Target, the bacterial protein XisI: MEEVSRLRNIIEKVLREHAEFYRAANAQHSDENMVEVVFDREGDHYVLFNIAWEGYQRTHYTVVHLDIIGGKIWIQKDSTEEGVATDLEKYGVPKDKIVLAFKSPALRKYTEYAAA

Starting design, a 94-residue minibinder: GLSRAERDFLSEEGKEERDELVDKMMRILGIEPESEEELERLREAFEEAIKGYGRPSREEYLEIFRRYGVDLSDEQLSNFLFSLRTRIALFAAR

Backbone model:
Amino acid sequence: MEEVSRLRNIIEKVLREHAEFYRAANAQHSDENMVEVVFDREGDHYVLFNIAWEGYQRTHYTVVHLDIIGGKIWIQKDSTEEGVATDLEKYGVPKDKIVLAFKSPALRKYTEYAAA
Amino acid sequence: GLSRAERDFLSEEGKEERDELVDKMMRILGIEPESEEELERLREAFEEAIKGYGRPSREEYLEIFRRYGVDLSDEQLSNFLFSLRTRIALFAAR
Repeated sequence: MEEVSRLRNIIEKVLREHAEFYRAANAQHSDENMVEVVFDREGDHYVLFNIAWEGYQRTHYTVVHLDIIGGKIWIQKDSTEEGVATDLEKYGVPKDKIVLAFKSPALRKYTEYAAA
Repeated sequence: GLSRAERDFLSEEGKEERDELVDKMMRILGIEPESEEELERLREAFEEAIKGYGRPSREEYLEIFRRYGVDLSDEQLSNFLFSLRTRIALFAAR
């Protein structure tokens, strides 16, 4: 669908912008630092993650995980400071197309975003 | 040692930036405090850990949090440090 294709493009732009920014900000603090994205357009799964070595400690974690489900963007994980929902809104995604999936279903009704 | 940007961030010049980061750390790390007392302990733990930036080992960071009754996972600690370094970089760019 044209609308879903628009959402995919917005997601990819937002996550690439975050990846580039975080990569630059953290480049001098670890070995083999990678802040990268994985985009699965077929299943509509979009992930930003960080991998690094800090001495003998392995760093591997997801910074952001977004899915498109039922024509809406589900924010499954969001470890950004300002929250990616704000970035999505700036690109024209309305609040009723965003689900704060990292909140329990019972708590979503107290937000301005979609419950599901 | 610490860079000039890191020293400035840790000084009075960076106080507002540190306070803002403390306010956001619970969401960043996915922590939902269950009481006002837990919320205050978390804030104090983050304040101490942020002010100590650059000196503690990872184990020493975990010990700081444990003194406030906070058990961070390795992933949460990595995210804490990642987010803190990112905020310092933003502070230095402004």

The site on XisI combined aromatic residues (Phe21, Tyr22, Tyr61), a loop running from Ser79 through the acidic Glu81 and Glu82, and a second loop bearing Phe102 and Lys103. All structures and binding changes here were computed, reflecting how a structure prediction model judged each interface, and none was measured. Each mutant was compared with the template, the best design up to that point. Mutations always refer to the binder.

## Mutant 1: position 83

In helix 5, p.Ser83Asp replaced a serine that grazed target Ser79. The model rated this mutant far less likely to bind and could not place it reliably. A larger, charged group may have been hard to accommodate there.

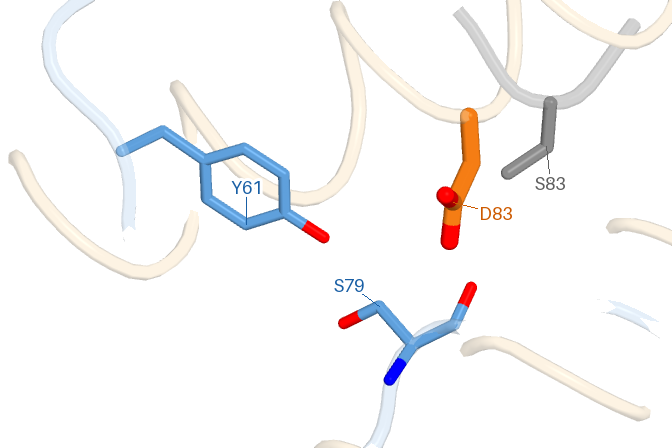
The p.Ser83Asp mutation near target Tyr61 and Ser79, with the old side chain gray, the new orange and target residues blue. Each close-up shows one of several predicted models, with close polar atoms joined by dashes; the text follows the consensus of the predictions, so the two can differ.

## Mutant 2: position 32

The loop mutation p.Glu32Arg reversed a charge lying lightly against target Phe102 and Leu107. Predicted binding became less likely, with no dependable arrangement of the complex. Repulsion from nearby target Lys103 was a possible cause.

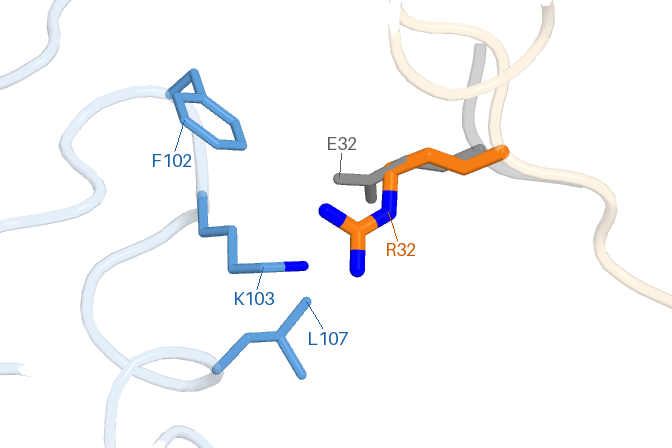
The p.Glu32Arg variant laid onto the earlier pose, with target Phe102, Lys103 and Leu107.

## Mutant 3: position 86

Before p.Thr86Trp, this helix 5 threonine rested against target Phe21 and Tyr22 and hydrogen-bonded to Asn26. The modelled chance of binding fell steeply, and the binder's position became uncertain. Tryptophan probably overfilled the space and lost the bond.

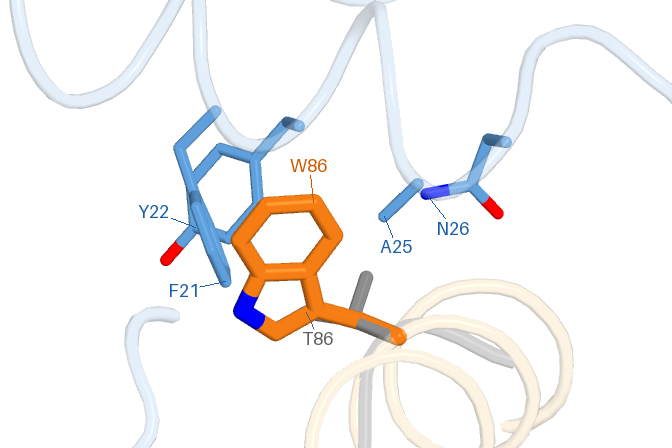
The p.Thr86Trp variant laid onto the earlier pose, with target Phe21, Tyr22, Ala25 and Asn26.

## Mutant 4: position 30

With p.Gly30Asn, a loop residue lacking any lasting target contact acquired a side chain. This mutant was more likely to bind, by the model, and became the template. Asn30 hydrogen-bonded to the backbone of target Phe102, an added anchor that apparently outweighed the loss of binder Lys24's salt bridge to target Glu81.

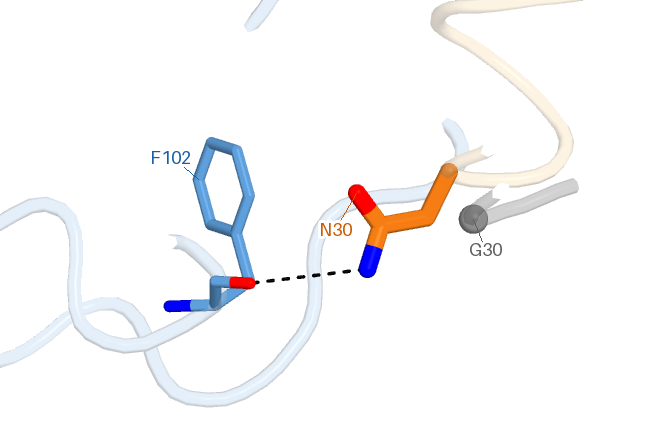
The p.Gly30Asn mutation beside target Phe102.

## Mutant 5: positions 79 and 82

Helix 5 received p.Asn79Ala and p.Phe82Leu. The asparagine had touched target Tyr61 and hydrogen-bonded to Ser79, while the phenylalanine had contacted target Tyr22, Asn26, Val35, Asn50 and Tyr61. The model found binding about as likely as before, so the template stayed. Ala79 only brushed the target, but Leu82 kept both tyrosines and binder Arg87 settled against target Glu81, which may have sufficed.

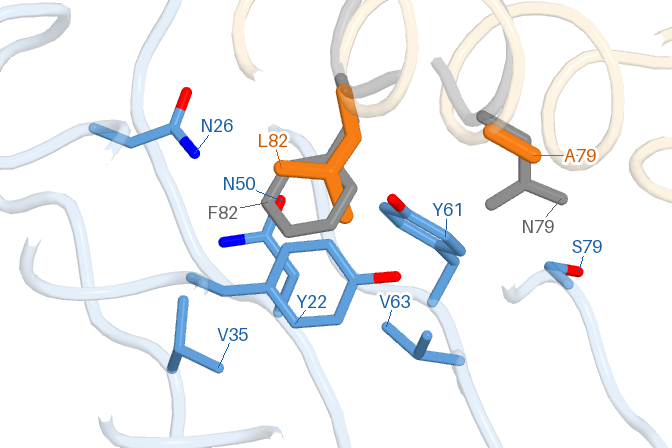
The p.Phe82Leu and p.Asn79Ala mutations, with target Tyr22, Asn26, Val35, Asn50, Tyr61 and Ser79.

## Mutant 6: position 83

Next, p.Ser83Arg replaced the serine skimming target Ser79 and Glu81. Binding was predicted to be less likely. Arg83 nevertheless hydrogen-bonded to target Tyr22 and the Ser79 backbone and lay against Thr80 and Glu81. Binder Lys24 regained its bridge to target Glu81, while binder Arg85 lost a bond to target Asn26. Since both charges had fared poorly, the position probably suited something small and neutral.

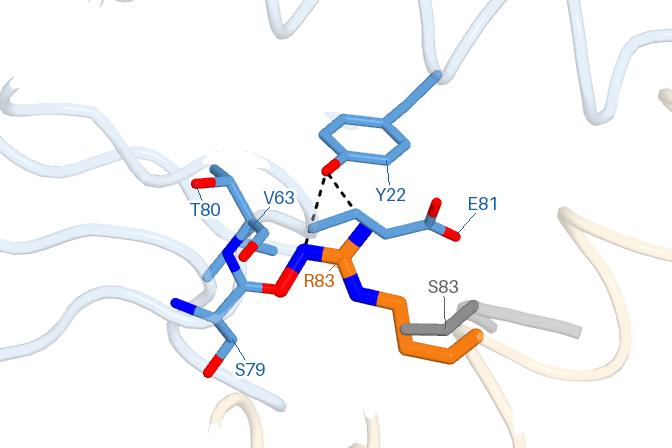
The p.Ser83Arg mutation among target Tyr22, Ser79, Thr80 and Glu81.

## Mutant 7: positions 24 and 58

This mutant paired p.Lys24Tyr in helix 2 with p.Arg58Met in helix 4. The lysine had touched target Glu81 and bridged to Glu82; the arginine had touched target Gln57 and bridged to Glu54. By the model, binding was far less likely, and no trustworthy complex emerged. Removing both salt bridges plausibly explained this, though neither mutation was tested alone.

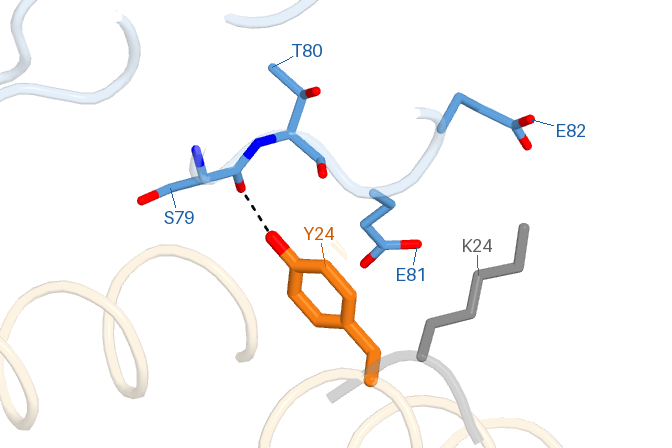
The p.Lys24Tyr mutation beside target Ser79, Thr80, Glu81 and Glu82.

## Mutant 8: positions 24 and 82

Here p.Lys24Arg altered the lysine facing target Glu81 and Glu82, and p.Phe82Leu again replaced the broadly contacting ring. The model judged the pair less likely to bind. Arg24 kept the salt bridge but left target Glu81, and Leu82 retained only the two tyrosines. Binder Arg58 and Ser78 gained hydrogen bonds to target Gln57 and Tyr61, respectively. Leucine had been tolerated in mutant 5, so the arginine or the combination was suspect.

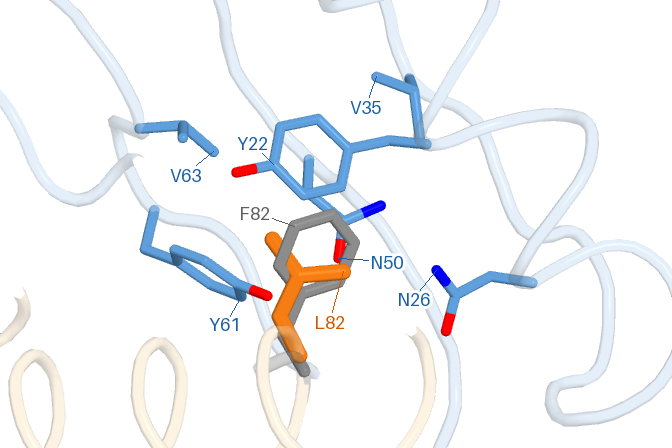
The p.Phe82Leu mutation among target Tyr22, Asn26, Val35, Asn50 and Tyr61.

## Mutant 9: positions 28 and 75

The mutations were p.Ile28Glu in helix 2 and p.Glu75Arg in helix 5. The isoleucine had nestled against target Ser79 and Glu81, its backbone bonding to Ser79; the glutamate had touched target Tyr61 and bridged to Lys77. Binding became much less likely in the model, which found no convincing placement. Each mutation set a charge near a like one, so either could have been responsible.

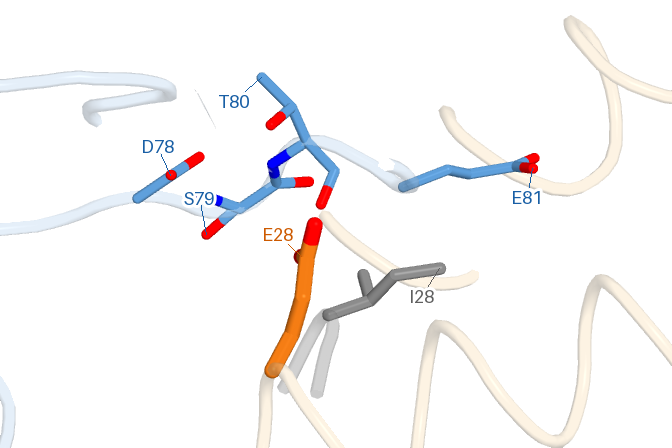
The p.Ile28Glu variant laid onto the earlier pose, with target Asp78, Ser79, Thr80 and Glu81.

## Mutant 10: position 85

In helix 5, p.Arg85Glu replaced an arginine that bridged to target Glu54, hydrogen-bonded to Asn26 and touched His29. The predicted likelihood of binding hardly moved, and the template was kept. Glu85 merely grazed target Asn26 and His29, suggesting that the arginine's contacts had been dispensable.

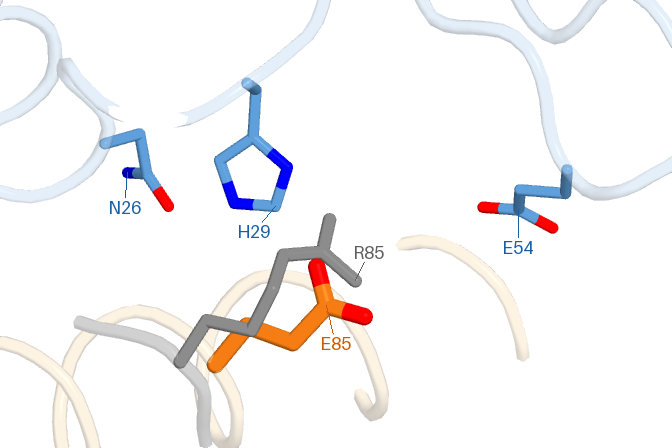
The p.Arg85Glu mutation near target Asn26, His29 and Glu54.

## Mutant 11: positions 79 and 90

Helix 5 took p.Asn79Glu and p.Leu90Ile, where asparagine had contacted target Tyr61 and Ser79, and leucine target Phe21. The model considered this mutant more likely to bind, making it the template. Glu79 kept the Tyr61 contact and Ser79 hydrogen bond and added a salt bridge to target Lys77, while Ile90 still met Phe21. Binder Phe82 lost target Val35, and binder Arg85 its bond to target Asn26. The new bridge was a plausible but unisolated cause.

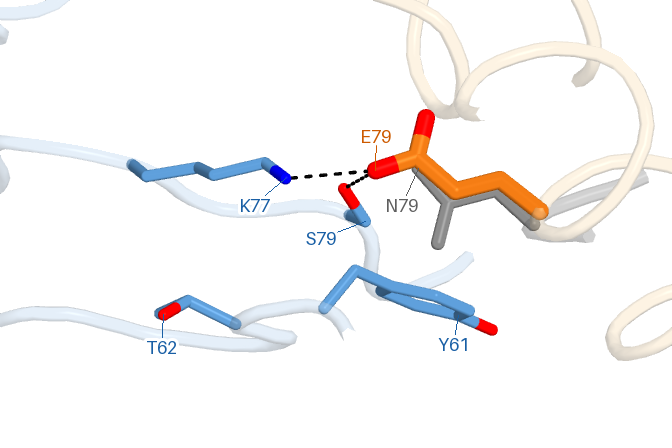
The p.Asn79Glu mutation with target Tyr61, Lys77 and Ser79.

## Mutant 12: positions 75 and 79

Together, p.Glu75Gln and p.Glu79Pro replaced both glutamates that touched target Tyr61 and bridged to Lys77. The modelled likelihood of binding dropped. Gln75 lost steady contact and Pro79 kept only Tyr61, although binder Asn30 and Phe82 gained packing against target Phe102 and Val35, respectively. The missing bridges probably mattered, and proline, lacking a backbone NH, may have disturbed the helix.

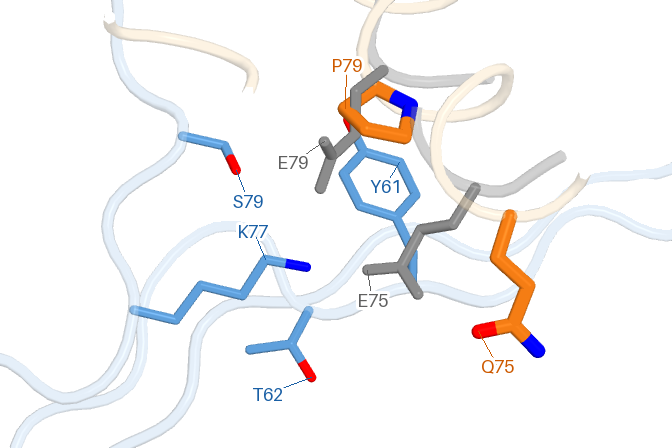
The p.Glu79Pro and p.Glu75Gln mutations near target Tyr61, Lys77 and Ser79.

## Mutant 13: positions 17 and 90

In helix 2, p.Glu17Asp shortened a residue without regular target contact, while p.Ile90Ala trimmed the one touching target Phe21. Binding was more likely, by the model, and both were carried forward. Neither new residue held a contact, but binder Leu21 now reached target Glu81 and binder Phe82 regained target Val35. The binder may have settled differently.

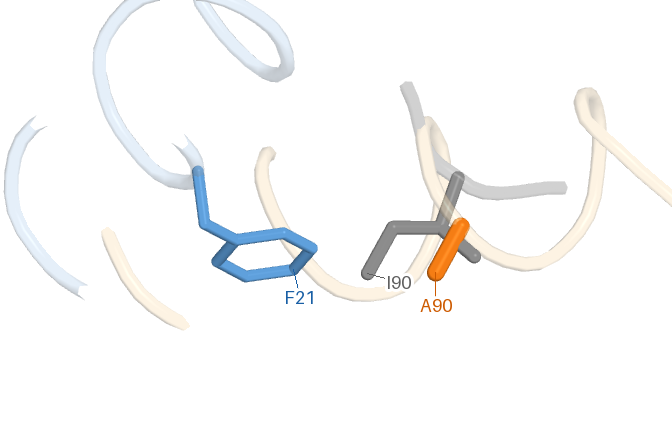
The p.Ile90Ala mutation beside target Phe21.

## Mutant 14: position 61

The binder's own Tyr61, in helix 4, had no persistent target contact before p.Tyr61Gln. This mutant came out less likely to bind in the model. Glutamine made no such contact either, leaving the result unexplained by the interface; the ring perhaps supported the binder's fold.

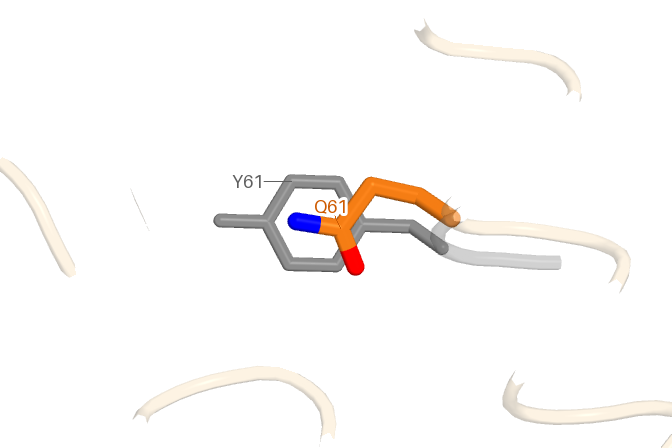
The p.Tyr61Gln mutation, with no target residue close enough to draw.

## Mutant 15: position 87

With p.Arg87His, helix 5 exchanged an arginine that bridged to target Glu81. The model saw binding as about equally likely, so the template stood. His87 hydrogen-bonded to and rested against that glutamate, apparently an adequate substitute. Binder Ala90 reached target Phe21, while binder Leu21 left target Glu81.

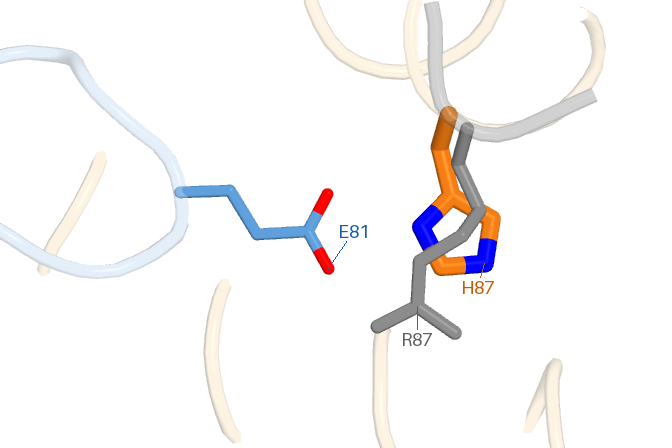
The p.Arg87His mutation beside target Glu81.

## Mutant 16: positions 20 and 21

Helix 2 received p.Glu20Asp, at a residue with no stable target contact, and p.Leu21Ile, at one lying against target Glu81. The predicted chance of binding rose, and this became the template. Yet Asp20 sat near the like charge of Glu81, and Ile21 scarcely touched it. These contacts did not explain the gain.

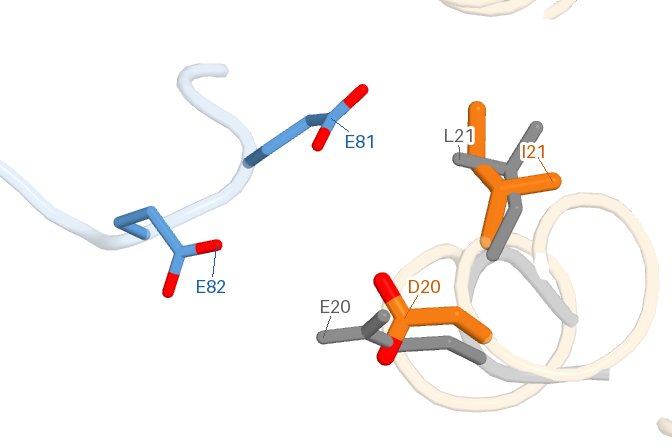
The p.Leu21Ile and p.Glu20Asp mutations near target Glu81 and Glu82.

## Mutant 17: positions 32 and 86

The mutation p.Glu32Phe replaced a glutamate by then bridging to target Lys103, and p.Thr86Asn the threonine contacting target Phe21, Tyr22 and Asn26. The model made this pair far less likely to bind. Phe32 had no steady contact, and binder Asn30 lost its bond to target Phe102. Asn86 kept target Tyr22 and Asn26 but traded Phe21 for Ala25. Either the loosened loop or the altered packing could have been responsible.

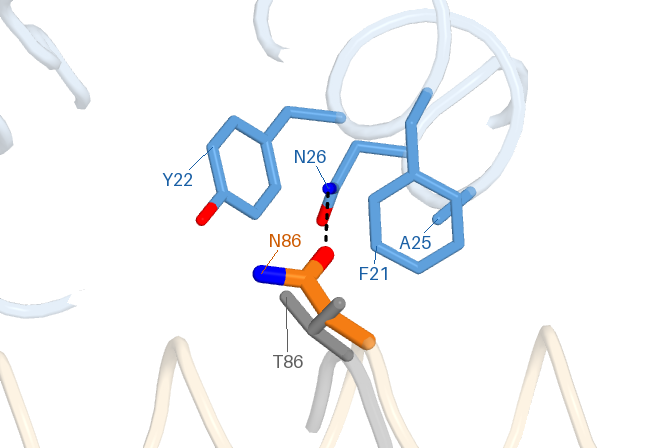
The p.Thr86Asn mutation among target Phe21, Tyr22, Ala25 and Asn26.

## The final design

Mutant 16 was the best overall, carrying p.Glu17Asp, p.Glu20Asp, p.Leu21Ile, p.Gly30Asn, p.Asn79Glu and p.Leu90Ala. By the model, it was far more likely to bind than the starting design, with a confidently predicted interface.

Final sequence: GLSRAERDFLSEEGKEDRDDIVDKMMRILNIEPESEEELERLREAFEEAIKGYGRPSREEYLEIFRRYGVDLSDEQLSEFLFSLRTRIAAFAAR

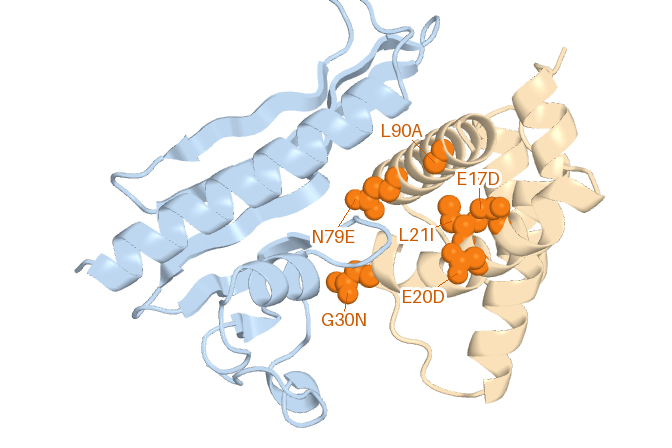
The final complex, with the target pale blue, the binder pale orange and side chains differing from the start as orange spheres.

## What the target wanted

The predictions favored a compact threonine at binder position 86, against target Phe21, Tyr22 and Asn26, and a hydrophobic residue at 82, between target Tyr22 and Tyr61. In the binder's loop, they favored Asn30 bonding to the target's Phe102 backbone and Glu32 facing target Lys103.

Mostly on the evidence of paired mutations, they also favored acids at binder positions 75 and 79 for target Lys77, and Lys24 and hydrophobic Ile28 along the target's acidic loop, where binder Arg27 bonded to the backbone throughout the final interface but was never varied. Binder positions 85, 87 and 90 tolerated substitution.

The changes to avoid, by the model, were large or charged residues at binder position 83, bulk at 86, loss of the acid at 32, removal of several salt bridges together, and replacement of the binder's own Tyr61 with glutamine.